Antibody substitutions against a 2Fe-2S ferredoxin

The target is a 2Fe-2S ferredoxin from Azovibrio restrictus, or possibly one domain of it.

Target sequence: MFFFRKAPAHTVTVLPNPEVCPAGEVVPAMSGKSVVEILLDGDVEISHSCQMQCACTTCHIYVMEGEQFMTPMGAEEDRMLDQIQDRRRWSRLACQTVFEGGGDVVVEIRN

Starting antibody Fv: VH: QVQLQESGPGLVKPSETLSVTCTVSGGSINNLYVVQGWIRQPPGKGLEWIGSIYHSGRTLYNPSLKSRVTISVDTSKNQFSLKLSSVTAADTAVYYCARLEMGLIGGSGRSRGEYKDHWGQGTLVTVSS VL: DIQMTQSPSTLSASVGDSVTITCRASQSVSSYRAWYQQKPGKAPKLLIYKANNLQSGVPSRFSGSGSGTEFTLTISSLQPDDFATYYCQQHGRRYITFGQGTKLEIK

Modelled complex:
């Protein structure tokens, strides 16, 4: 006899942000979705002014934990991030960062 | 066990600046997973949020008070403070400091989005000539 | 600005009753909403976070429900410890707004 429990295998934790999620949030992560899609599906209203086409920097995030579970940065994203004054090694564009599964992720929104 | 304690003068004259300090023990004020701030309650009345401060130093203030409010942090003393300028009798209230934590990411490496609230005991500040 | 209005302002009930406190918002409110309990001379205490999730240590007789502009706190089978003032709160955008409070008294 065994018991079945249905819960998300992995989560994205969003650190507290005064503009978007004042107390922070934990949302389910689904493999194959971008961080923007994951956050919007969880009612975290991250900016995505260029409608996820990598033509702006409004979806800038820091990946604080779990970068190994995301797709690597492409050349187009890298160029766009060069426009950001507070770019760090852990900077990503949430619209270009796709969760591949394997673990939990912690992000900070940098709007 | 995180604990919060308010301190400051209990009496302030009209037009002067109200000042209250919150000392945090058992946890760091500089924690990434917390929001800290101030709520007040006039005697016999409801709760009013004053403002919040984030680990980054960003602040967010109640629009009705915004021009008069400053919240600041002293990390060396593990304290955050409220200043409210140009006070009137309407600013007489119990002032609470508060801290809201997301669930800790400890040895398990997981947070489930559970919040934990911590409040000071409250301190009455009276605005009177 | 989101205004939060609770009803009733005062509620009288007996031990064992079930009661409902309603909070109405001037605009639609997200799931970033909470219920707080406050006893005289004490700081508020979080009961329910993110609309309907019970805080650790809060009895299951407390529940939150609703969406949009109307949401409720229900307390079933009232206990003596439940007589207090209750506040709804929203924190979904930028600013935090509390309802004016509902005092739950012994009949």

The site centers on a proline-rich loop, L15 to G24, and its neighboring strands. Binder residues are marked VH or VL and numbered sequentially along each chain; unmarked residues are the target's. All structures and binding outcomes here are computed, not measured. Each variant is compared with the baseline, the best design so far.

Problem: In CDR-H1, VH Y33 packs against L15 and V106, and VH V35 against P16. Should I expect VH Y33F with VH V35I to boost binding?

Solution: No, expect a decline. VH I35 adds A23 to its contacts, but VH F33 loses V106. Either substitution could be responsible.

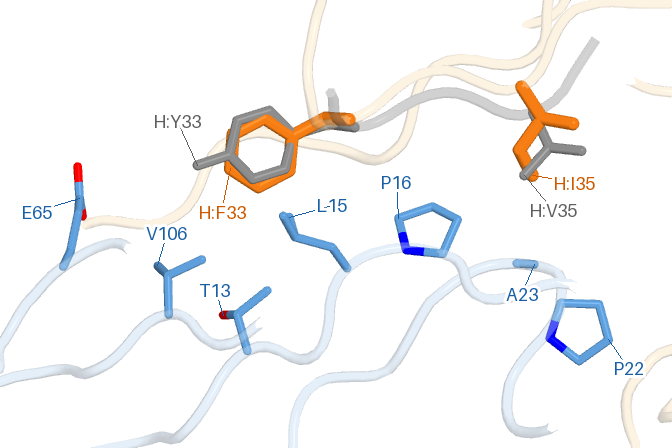
VH Y33F and VH V35I near L15, P16, A23 and V106, with old side chains gray, new ones orange and target residues blue. Here and below, any dashes link polar atoms that lie close in one sampled model; a bond that most other predictions lack is treated as absent in the text.

Problem: VH V35 meets P16, while VH Y54 in CDR-H2 covers P16, N17 and P18 and hydrogen-bonds to the P22 backbone. Would VH V35Y with VH Y54F disrupt binding?

Solution: Yes, predicted binding is severely disrupted, and no reliable complex emerges. Phenylalanine lacks the hydrogen-bonding hydroxyl, and tyrosine may be too bulky at VH 35.

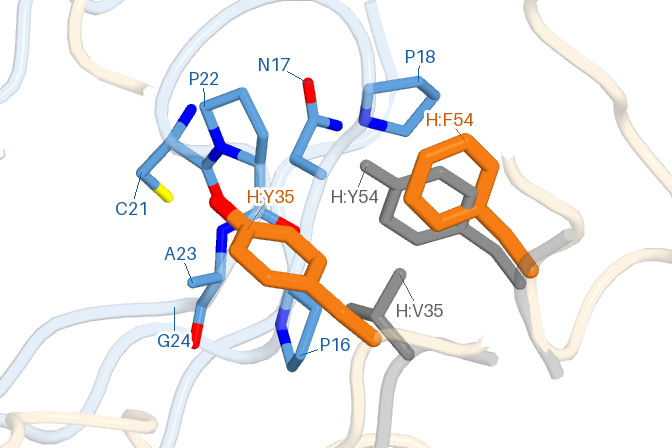
VH V35Y and VH Y54F, overlaid on the baseline pose near P16, P18 and P22.

Problem: VH L32 rests on L15. In CDR-L3, VL G92 grazes P22 and VL R94 forms a salt bridge with E19. Is combining VH L32F, VL G92W and VL R94L bad news for binding?

Solution: Yes, the prediction is bad news. VH F32 keeps L15 and reaches M64, VL W92 brushes D43, and VL L94 meets E19 without a salt bridge. New contacts elsewhere include D43 and E45, so the larger rings may be nudging the antibody out of position.

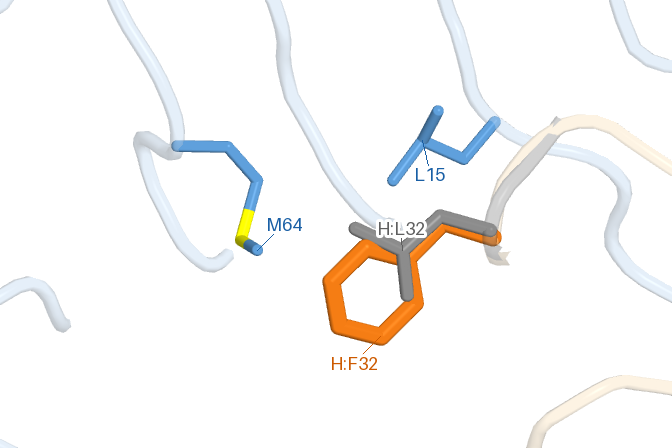
VH L32F beside L15 and M64.

Problem: VH L104 in CDR-H3 has no lasting target contact, and VL H91 only skims P22 and A23. Does VH L104A with VL H91M damage the interface?

Solution: No, it likely benefits binding, and this variant becomes the baseline. VL M91 packs against P22 and A23, and VL Y32 also gains A23. Flexible, nonpolar methionine plausibly suits that patch, though VH A104, still without steady contact, may contribute indirectly.

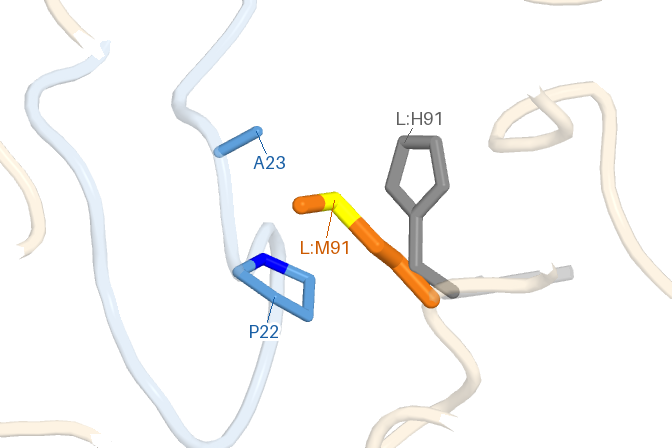
VL H91M beside P22 and A23.

Problem: VH Y33 lies against L15, and VH Y54 spans P16 to P18 and hydrogen-bonds to P22. Should I expect VH Y33H with VH Y54W to boost binding?

Solution: No, expect a decline. The pose moves, neither new residue holds the target, and VH V35 loses P16. Tryptophan may not fit where tyrosine did, and polar histidine may be a poor partner for L15.

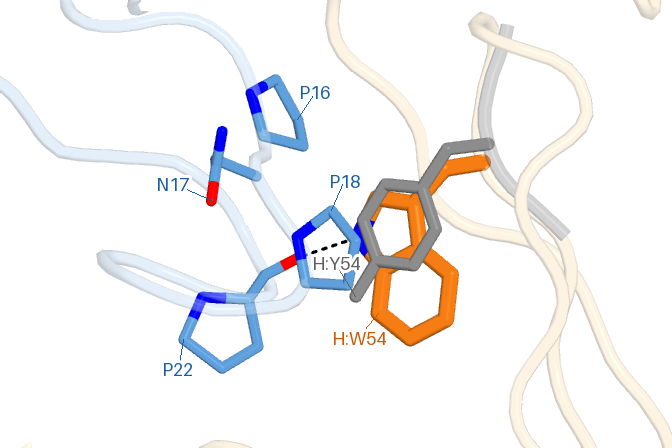
VH Y54W with P16, N17, P18 and P22.

Problem: VH G113 in CDR-H3 is in light contact with V26, and VL R94 pairs with the charge of E19. Would VH G113A with VL R94W disrupt binding?

Solution: No, predicted binding improves, and both substitutions join the baseline. VH A113 packs against E25 and V26, its methyl group perhaps filling a gap. VL W94 lies against E19, as VL R93 now does too. The VL R94 salt bridge therefore seems dispensable.

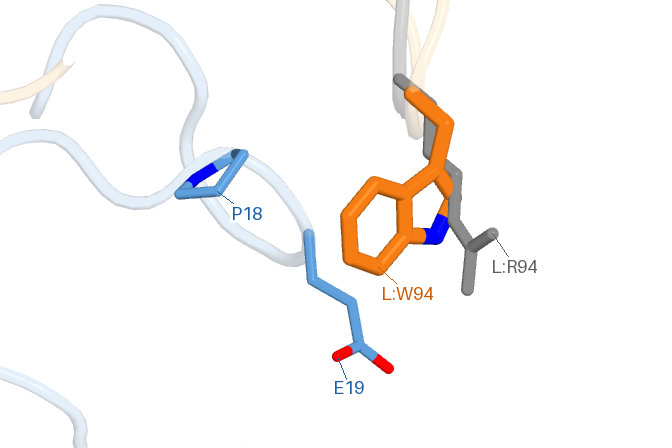
VL R94W beside P18 and E19.

Problem: VH L60 in CDR-H2 touches P18. VL Y32 in CDR-L1 covers C21 and P22 and hydrogen-bonds to E25. Is VH L60D with VL Y32F bad news for binding?

Solution: No, the prediction is neither good nor bad, so the baseline stays. VH D60 still meets P18, while VL F32 moves to A23. The hydrogen bonds from VL Y32 to E25 and VH Y54 to P22 both vanish, suggesting that neither is indispensable.

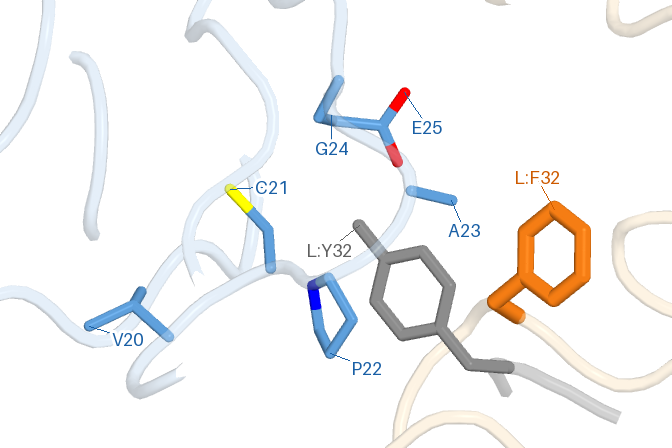
VL Y32F beside the stretch from V20 to E25.

Problem: VH L60 sits against P18, and VH L100 in CDR-H3 just reaches A23. Does VH L60F with VH L100R damage the interface?

Solution: No, binding likely holds, and the baseline is unchanged. VH F60 keeps P18 and VH R100 packs against A23. Gains elsewhere may be offset by VH R58 losing P18 and VL M91 losing A23.

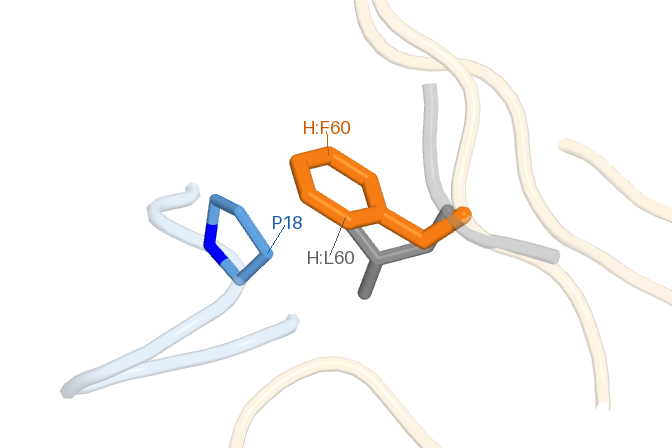
VH L60F beside P18.

Problem: VH Y33 contacts L15, and VH G109 in CDR-H3 grazes A7 and P8. Should I expect VH Y33L with VH G109S to boost binding?

Solution: No, expect no real change; neither is kept. VH L33 only brushes T13, L15 and P16, and VH S109 brushes P8. A new hydrogen bond from VH Y115 to E25, and contacts between VL W94 and P18, may compensate for the looser packing.

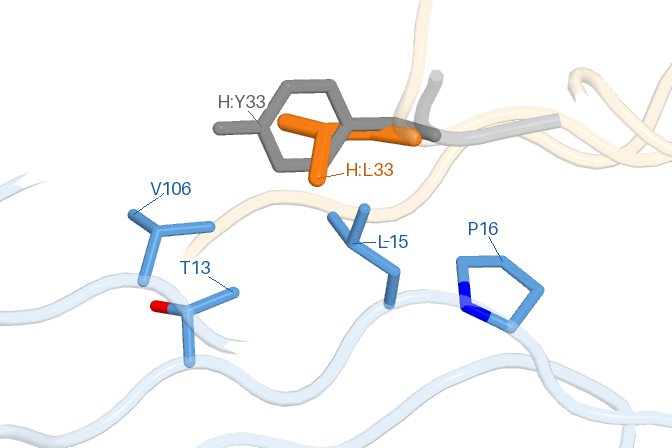
VH Y33L near T13, L15, P16 and V106.

Problem: VH Y33 meets L15, and VH Y115 in CDR-H3 packs against A23 and hydrogen-bonds to the G24 backbone. VL Y32 contacts C21, P22 and E25. Would VH Y33W, VH Y115A and VL Y32E together disrupt binding?

Solution: Yes, modelled binding falls sharply, with no dependable pose. Two rings leave the central loop and a negative charge arrives near E25. Either could be costly, as could tryptophan's bulk.

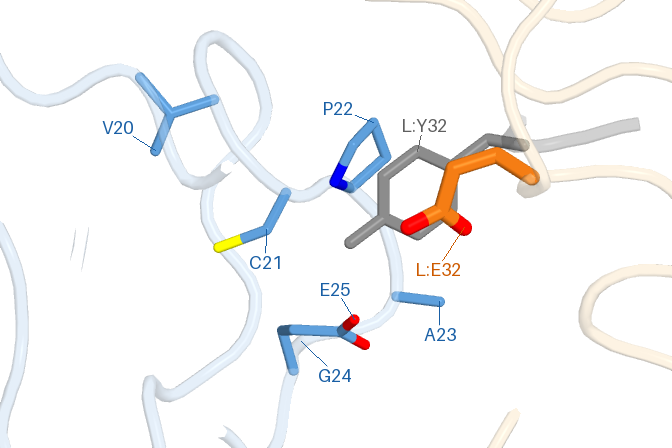
VL Y32E with the stretch from V20 to E25.

Problem: VH L32 touches L15. In CDR-H3, VH M102 contacts T13, G24 and E25, and VH S111 skims T11 and V26. Is combining VH L32I, VH M102L and VH S111P bad news for binding?

Solution: No, the prediction is good news, and all three enter the baseline. VH I32 keeps L15, VH L102 retains only G24, and VH P111 packs against T11 and P28. VH A104 gains V26, and VH Y115 hydrogen-bonds to E25. Proline may steady the long loop against the strands, although its effect is not isolated.

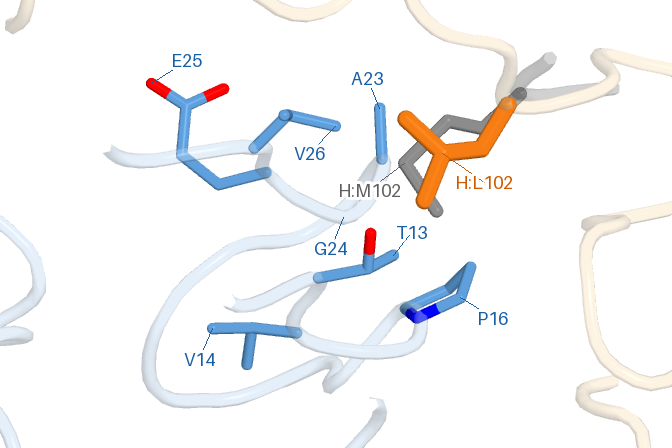
VH M102L near T13, G24, E25 and V26.

Problem: In this baseline, VH Y33 rests on L15 and VH V35 on P16. Does VH Y33F with VH V35I damage the interface now?

Solution: No, binding likely holds, though without a gain the baseline stays. VH F33 reaches T13, L15 and V106, and VH I35 keeps P16. This pair lowered predicted binding in the starting design, so its effect seems to depend on the surrounding residues.

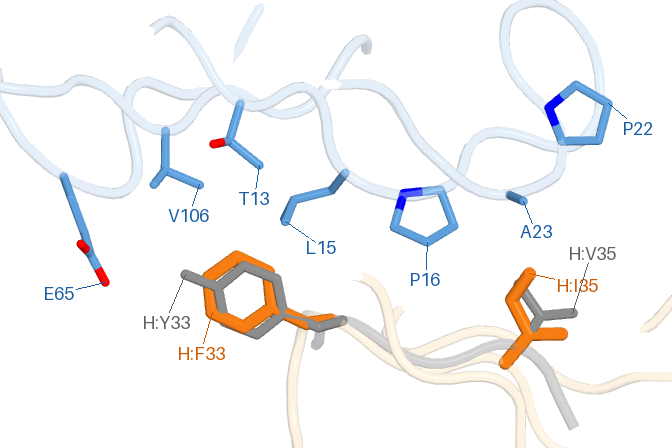
VH Y33F and VH V35I near T13, L15, P16 and V106.

Problem: VH V35 touches P16, VH Y54 covers P16 to P18 and hydrogen-bonds to P22, and VL Y32 lies against C21 and P22. Should I expect VH V35I, VH Y54I and VL Y32D to boost binding?

Solution: No, expect a steep decline, with no trustworthy pose. VH V35I has just been tolerated alongside VH Y33F, so suspicion falls on losing two rings and placing an acid near E25.

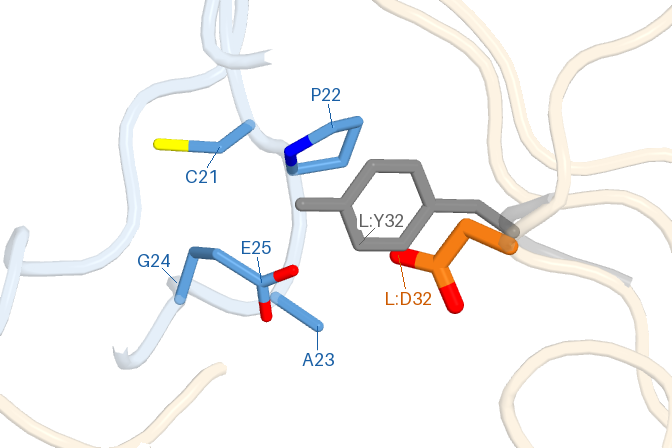
VL Y32D, overlaid on the baseline pose near C21, P22 and E25.

Problem: VH V34 in CDR-H1 grazes P16, VH Y115 contacts A23, G24 and E25, and VL M91 packs against P22 and A23. Would VH V34I, VH Y115E and VL M91E together disrupt binding?

Solution: Yes, predicted binding is badly disrupted, and the complex cannot be placed with confidence. The glutamates probably pay a price for burial against a nonpolar patch, and E25 may repel them.

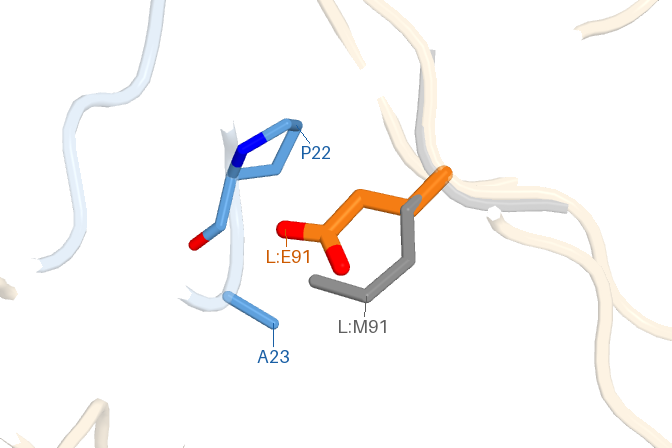
VL M91E, overlaid on the baseline pose near P22 and A23.

The best design carries VH L32I, VH M102L, VH L104A, VH S111P, VH G113A, VL H91M and VL R94W. Its modelled interface is confident, and it is predicted to bind far better than the starting design.

Final sequence: VH: QVQLQESGPGLVKPSETLSVTCTVSGGSINNIYVVQGWIRQPPGKGLEWIGSIYHSGRTLYNPSLKSRVTISVDTSKNQFSLKLSSVTAADTAVYYCARLELGAIGGSGRPRAEYKDHWGQGTLVTVSS VL: DIQMTQSPSTLSASVGDSVTITCRASQSVSSYRAWYQQKPGKAPKLLIYKANNLQSGVPSRFSGSGSGTEFTLTISSLQPDDFATYYCQQMGRWYITFGQGTKLEIK

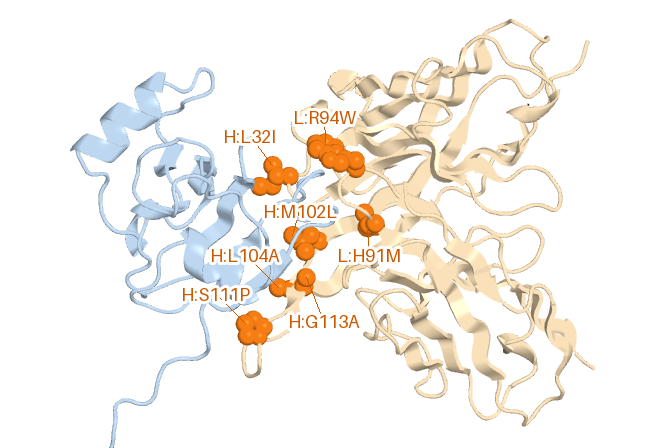
The final complex, with the target pale blue, the binder pale orange and substituted side chains as orange spheres.

The predictions favor close, largely nonpolar packing around the proline-rich loop. That means tyrosine at VH 54 over P16 to P18, tyrosine at VH 115 by A23 to E25, an aromatic ring at VL 32 and methionine at VL 91 against P22 and A23. Aliphatic residues at VH 32, 35 and 102 cover L15, P16 and G24. Compact side chains at VH 104, 111 and 113 suit the strands. Tryptophan at VL 94 meets E19, while VL R93 and VL K50 supply salt bridges to E19 and E25.

VH 60 looks permissive, and VH 33 can accept phenylalanine or leucine. The predictions argue against replacing VH Y54 or VH Y115, putting a large ring at VH 35, or placing acids at VL 32, VL 91 or VH 115. Because every variant combines substitutions, these preferences remain inferences.